Target, a bacterial glutaredoxin: MKIQIYTTQICPFCTAAKQLLSSKALPFDEIKVDNNPNLRAEMERLSGQYTVPQIWVSGSHVGGYTDLVECDRSGRLDAMLDD

Starting nanobody: QVQLVESGGGPVEAGGSLRLSCAASGRTAEGLQMAWFRQAPGKEREFLSVLVWSLDVYSIADSVKGRFTMSRDPAKITVYLQMNGLKPEDTAVYYCAAGWNPDSDFVGDEKGVDDWGQGTQVTVSS

The two are predicted to dock like this:
């Protein structure tokens, strides 16, 4: 899918991010990093961040929940998906 | 640096309830996340829940979902862990933790925790 989101089970911002994407009928791949140090390290390497959620749209790193909200509000999310 | 003070622990019979409190002082709530962990004897520390202060929302581990809930007192920087239907397996030292990140949550391996409380003992008898 065009959207990937790294999450953990205990993550209020992850829940909010998934709800935003679902509210727009946007499919996504969820990558759970719970108890997976290799995936956790890969997320940190790719994003430069150790926190969740971390979101990619069409191969570009958007960031966390607040970044996704701004990306959506600005119209950039829709533009990134039209490519 | 922030000071975290847990309270409300103690002995309780199986099936009983307790409410843990954690009061934070020394820093404003901007960007604050507060979490509960527990550590049973001989086990690794377990991440239970985290509350995002600005949104007043929380997530909680599946292992305690339906029995434990988390909340805050908006009048002071204090969070609660309400524990119902307690089992002997819930016996542990419960730790409050705080971190500051307005954009995303810390993961359960304790990255992003800036301050820890000293812990409060919960002992559930059968």
């Amino acid at each position: 899918m065009k959207i990937q989101i790294y999450t953990t089970q205990i993550c209020p911002f992850c829940t909010a991010a998934k709800q935003l994407l679902s509210s727009k009928a946007l499919p996504f791949d969820e990558i759970k990093v719970d108890n997976n140090p290799n995936l956790r390290a890969e997320m940190e390497r790719l994003s430069g961040q150790y926190t969740v959620p971390q979101i990619w749209v069409s191969g570009s790193h958007v960031g966390g929940y607040t970044d996704l909200v701004e990306c959506d509000r600005s119209g950039r999310l829709d533009a990134m998906l039209d490519d | 640096q922030v000071q975290l003070v847990e309270s409300g622990g103690g002995p309780v019979e199986a099936g009983g309830s307790l409410r843990l409190s954690c009061a934070a002082s020394g820093r404003t709530a901007e960007g604050l996340q507060m979490a509960w962990f527990r550590q049973a004897p001989g086990k690794e520390r377990e991440f239970l829940s985290v509350l995002v202060w600005s949104l007043d929302v929380y997530s909680i581990a599946d292992s305690v979902k339906g029995r434990f809930t988390m909340s805050r007192d908006p009048a002071k920087i204090t969070v609660y862990l309400q524990m119902n239907g307690l089992k002997p397996e819930d016996t542990a030292v419960y730790y409050c933790a705080a971190g500051w990140n307005p954009d995303s949550d810390f993961v359960g391996d304790e990255k992003g925790v800036d301050d820890w409380g000293q812990g409060t003992q919960v002992t559930v008898s059968s």

The site comprised target residues P12, F13, T15, A16, Q19, R40 and Y65 in helices, and T8, Q9, I10, C11, Y50 and V52 in loops. Numbering ran sequentially along each chain, without an antibody scheme. Nothing here was measured; every structure and outcome was computed. Each candidate was built from and compared with the incumbent, the best design so far.

## Candidate 1

With V57I applied in CDR2, predicted binding strengthened. The starting nanobody had no reliable placement, whereas this one docked with I57 against target P12. The extra carbon probably gave the proline ring more nonpolar surface to rest on. This became the incumbent.

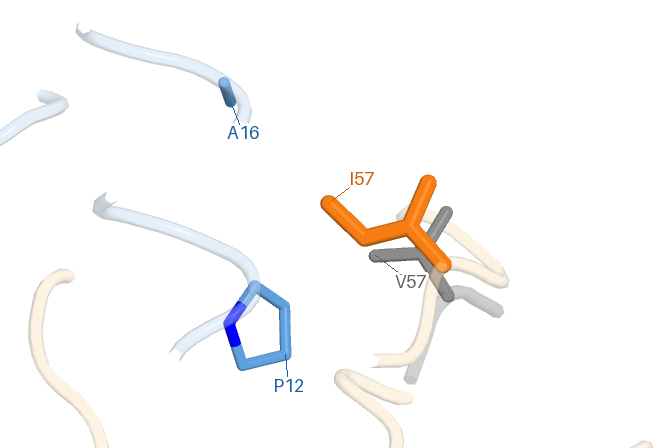
V57I beside target P12 and A16, with the old side chain gray, the new one orange and target residues blue. The close-ups each come from a single predicted structure, whose polar contacts are dashed; the text counts only contacts that most of the models share.

## Candidate 2

V107Y was evaluated in CDR3. Predicted verdict: loss. V107 had only grazed target T8, and with tyrosine the binder could not be placed confidently. The larger ring may have been hard to fit in that arrangement. The incumbent stayed.

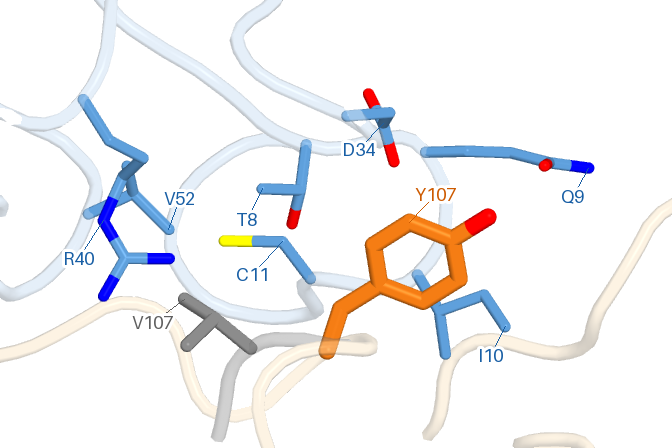
V107Y laid onto the earlier pose, with target I10, C11 and neighboring residues.

## Candidate 3

P102S, V107Y and V113Y, all in CDR3, drew a computed call of better. The binder shifted, and Y107 lay against target I10, C11 and P12. Position 102 still brushed target F13 but left T66, while 113 made no lasting contact before or after.

Binder L55 gained target P12 and Y65, and binder I57 gained target T15. Binder S59, A61 and D62 lost packing against target C11, I10 and Q9, respectively. Since V107Y alone had lost, its companions presumably mattered, though neither was isolated. All three were carried forward.

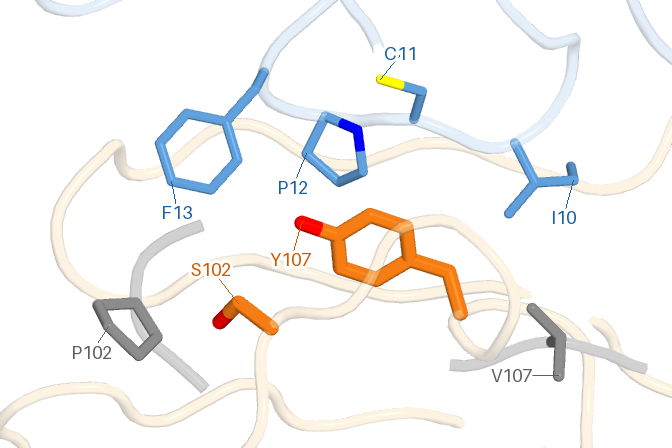
V107Y and P102S near target I10, C11, P12 and F13, with the old binder laid onto the new pose.

## Candidate 4

The variant with Q33N in CDR1 and D105G in CDR3 was predicted to be a much weaker binder. No trustworthy pose remained. Q33 had made no persistent contact, but D105 had formed a salt bridge with target R40. Losing that charge pair was the likelier cause, although the replacements were not separated. Both were dropped.

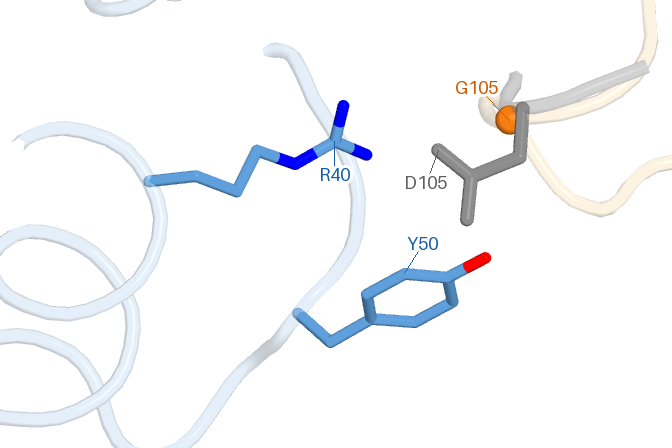
D105G with target R40 and Y50.

## Candidate 5

Where L55I was made in CDR2, modelled affinity climbed. Leucine had contacted target P12, F13, A16 and Y65, while isoleucine held only P12 and F13. Those losses did not explain the gain, though branching nearer the backbone may have steadied the loop. I55 was retained.

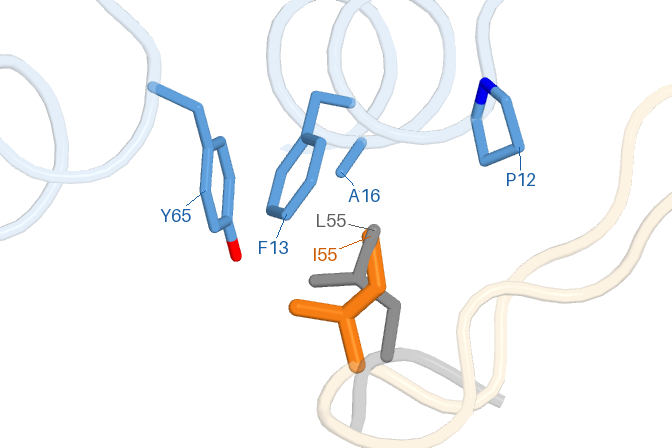
L55I with target P12, F13, A16 and Y65.

## Candidate 6

When V52L was applied in the binder's CDR2, predicted binding weakened sharply. Both side chains rested on target P12 and F13, but binder I55 now lost P12. The longer leucine probably crowded its neighbor off the proline. Valine stayed.

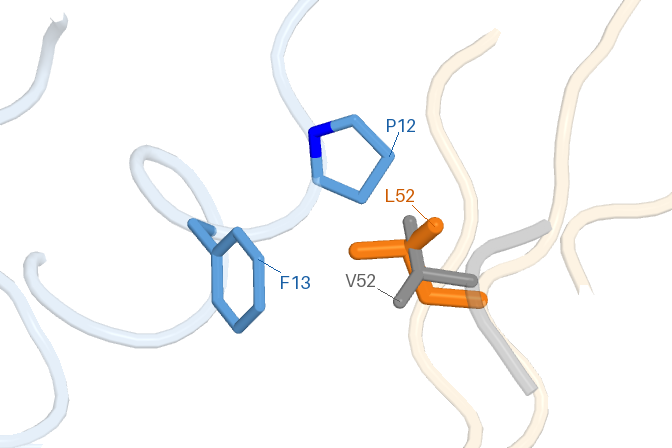
Binder V52L against target P12 and F13.

## Candidate 7

I57V in CDR2 was assessed with S104T and Y107S in CDR3. Computed verdict: loss. Valine kept target P12 and T15 but gave up A16. Position 104 traded glancing contacts with target I10, R40, T51 and V52 for packing on C11. S107 merely skimmed target I10, where tyrosine had covered I10, C11 and P12, and binder I55 lost P12. Thinner nonpolar coverage was a plausible cause, but no single replacement could be blamed. None was kept.

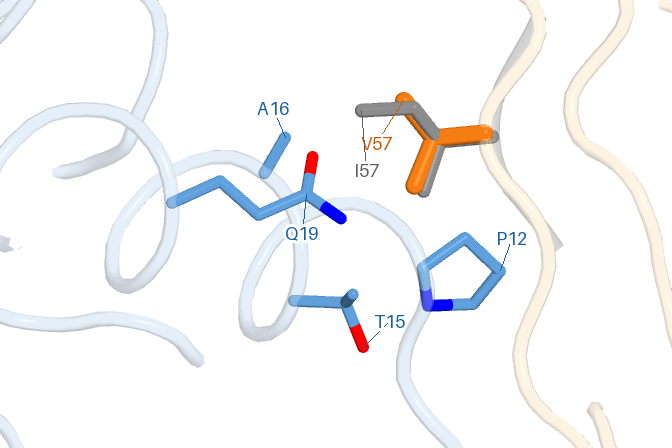
I57V with target P12, T15, A16 and Q19.

## Candidate 8

For I57D, the predicted call was far worse. Aspartate kept target T15 and A16 but lost P12. A carboxylate is costly to strip of water, and this largely nonpolar patch probably offered little in return. The incumbent was unchanged.

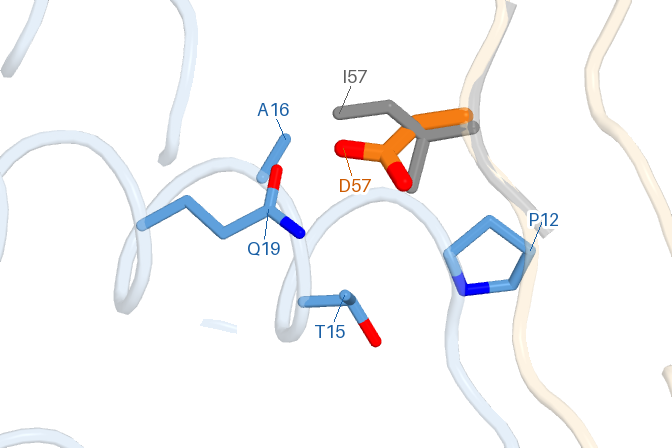
I57D with target P12, T15, A16 and Q19.

## Candidate 9

The Y58L variant, altered in CDR2, was modelled as a far weaker binder. Tyrosine had lightly touched target P12 and T15, and leucine held no stable contact. So little contact hardly accounted for the drop; the ring may have supported the binder's own structure. Y58 remained.

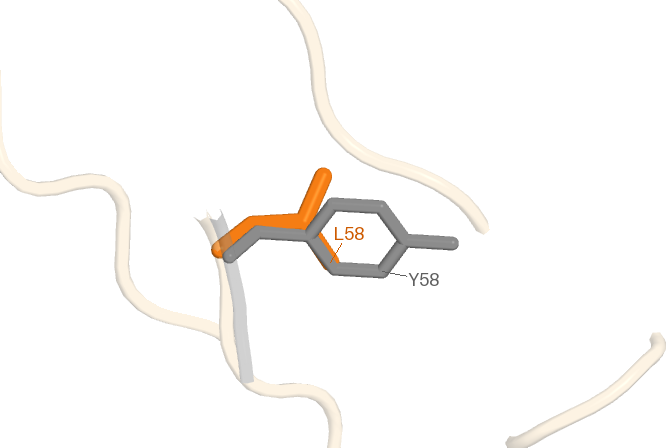
Y58L, with no target residue close enough to draw.

## Candidate 10

Where S59M was made in CDR2, expected affinity slipped. Serine had sat against target I10 and P12 and hydrogen-bonded to the backbone of C11. Methionine packed against all three but lacked that bond, suggesting that a small hydroxyl was worth more here than nonpolar bulk. It was discarded.

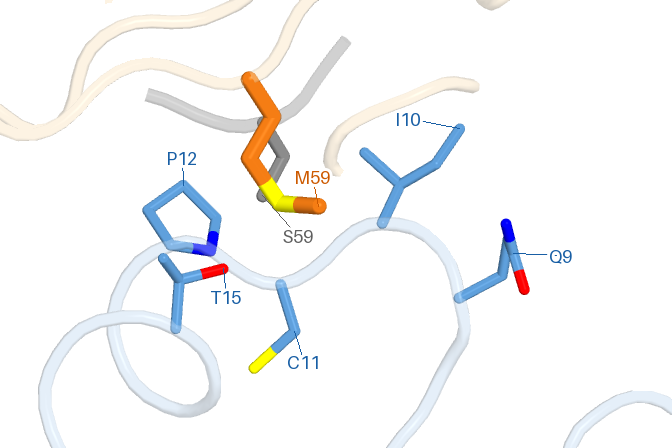
S59M with target Q9, I10, C11, P12 and T15.

## Candidate 11

With I57L applied, computed binding weakened. Of isoleucine's contacts with target P12, T15 and A16, leucine preserved only A16. The two are isomers, so the position of the branch probably mattered more than size. The incumbent held.

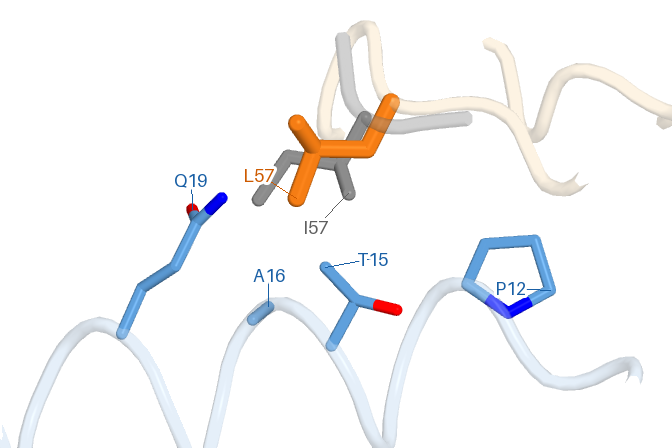
I57L with target P12, T15, A16 and Q19.

## Candidate 12

I57T in CDR2 was evaluated with G108P in CDR3. Predicted verdict: gain. Threonine, beta-branched like isoleucine, maintained contact with target P12, T15 and A16. Proline settled against target I10, which glycine had scarcely reached, and may also have stiffened the loop. The credit could not be divided, and both entered the incumbent.

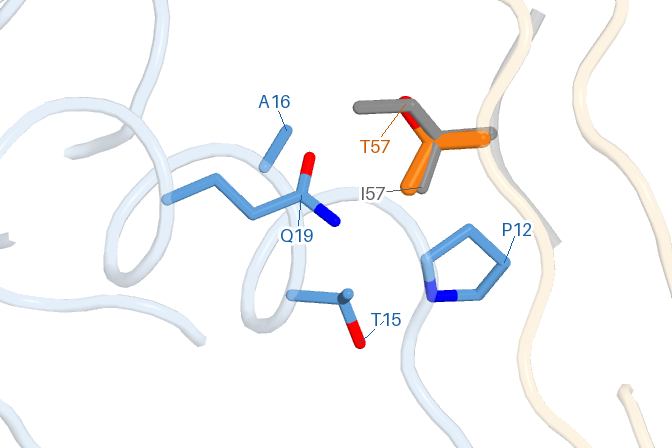
I57T with target P12, T15, A16 and Q19.

## Candidate 13

For Q33Y in CDR1, the computed call was no real difference. Neither side chain engaged the target consistently, so the ring apparently found no partner. Q33 stayed.

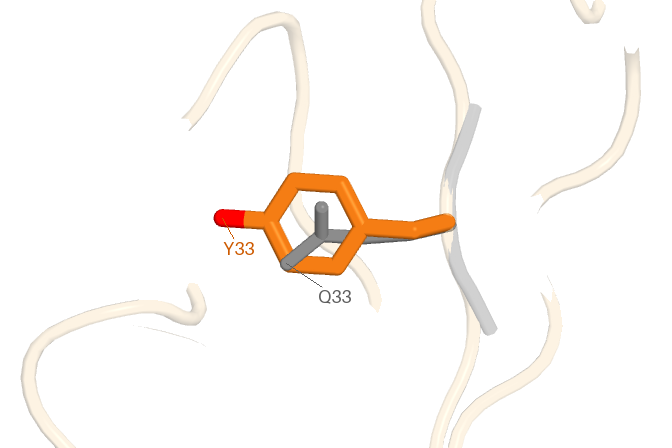
Q33Y, with no target residue within drawing range.

## Candidate 14

The E30S variant, altered in CDR1, was predicted to bind about as strongly as the incumbent. Neither glutamate nor serine made lasting target contact, so the charge seemed unimportant. The replacement was not adopted.

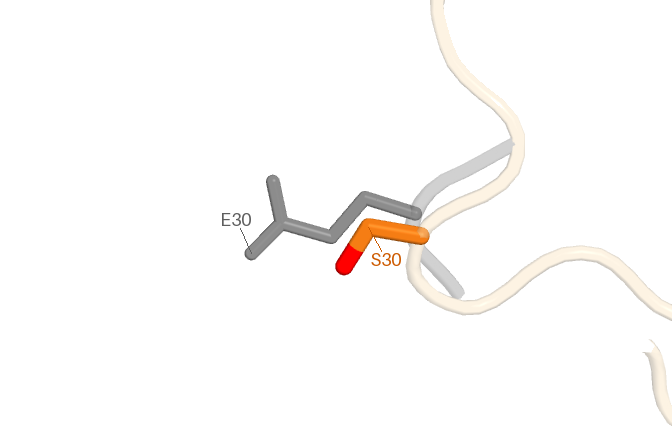
E30S, with no target residue near enough to show.

## Candidate 15

Where D56N was made in CDR2, modelled affinity was roughly preserved. Although flanked by contacting residues, position 56 had no steady target partner as either acid or amide. D56 was left in place.

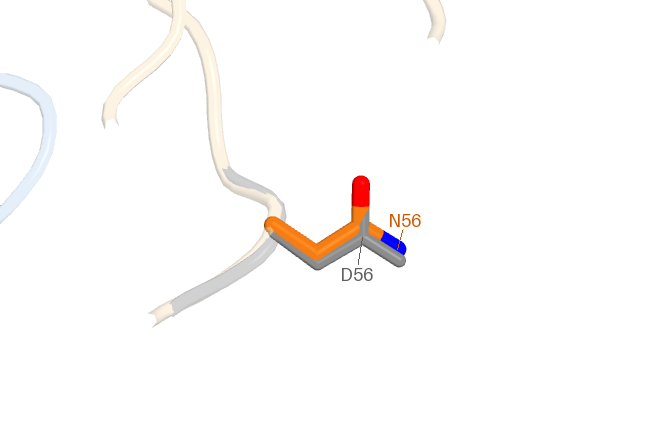
D56N, with no target residue close enough to appear.

## Candidate 16

When T57L was applied, predicted binding fell steeply. Leucine retained target P12 but lost T15 and A16, and the binder moved. Binder S59 and A61 gained packing on target C11 and I10, respectively, and binder D62 exchanged its hydrogen bond to target Q9 for one involving backbone. Binder I55 lost target P12, and the salt bridge from binder D105 to target R40 broke. Leucine's shape again appeared to fit poorly, and T57 stayed.

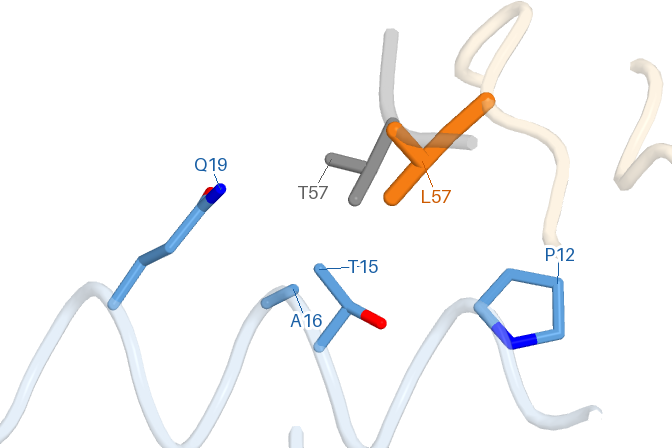
T57L with target P12, T15, A16 and Q19.

## What the predictions favored

Candidate 12 was the best overall: QVQLVESGGGPVEAGGSLRLSCAASGRTAEGLQMAWFRQAPGKEREFLSVLVWSIDTYSIADSVKGRFTMSRDPAKITVYLQMNGLKPEDTAVYYCAAGWNSDSDFYPDEKGYDDWGQGTQVTVSS

It carried L55I, V57T, P102S, V107Y, G108P and V113Y. It was predicted to bind far better than the start, with moderate confidence in the interface.

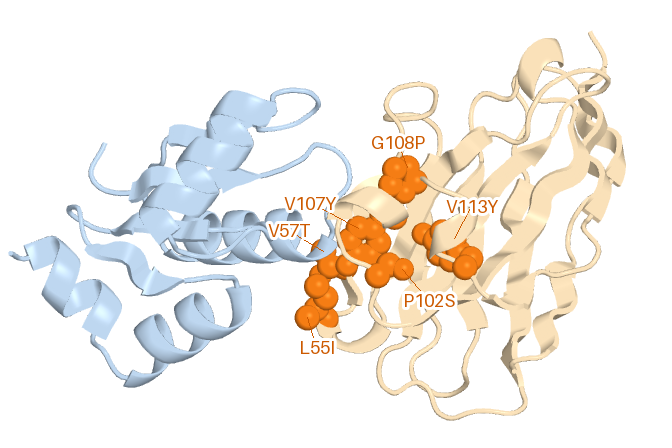
The final complex, target pale blue and binder pale orange, with side chains that differ from the start as orange spheres.

The predictions favored compact nonpolar coverage of target P12 and F13. Binder V50 lay on P12, while binder V52 and I55 covered both, with I55 also reaching target Y65 in the final model. Binder position 57, facing target P12, T15 and A16, did best with beta-branched isoleucine or, alongside P108, threonine. Binder F47 and P108 covered target I10. Binder Y107 lay on target C11 and P12, though it had succeeded only together with S102 and Y113.

The favored polar contacts were a small hydroxyl at binder 59, bonding to target T15 and the C11 backbone, and an acid at binder 105, paired with target R40. Binder D62 added a hydrogen bond to target Q9.

Single replacements at binder 30, 33 and 56 made little difference. The predictions argued against leucine at binder 52, 55, 57 or 58, aspartate at 57, methionine at 59 and, less certainly, removing the charge at 105.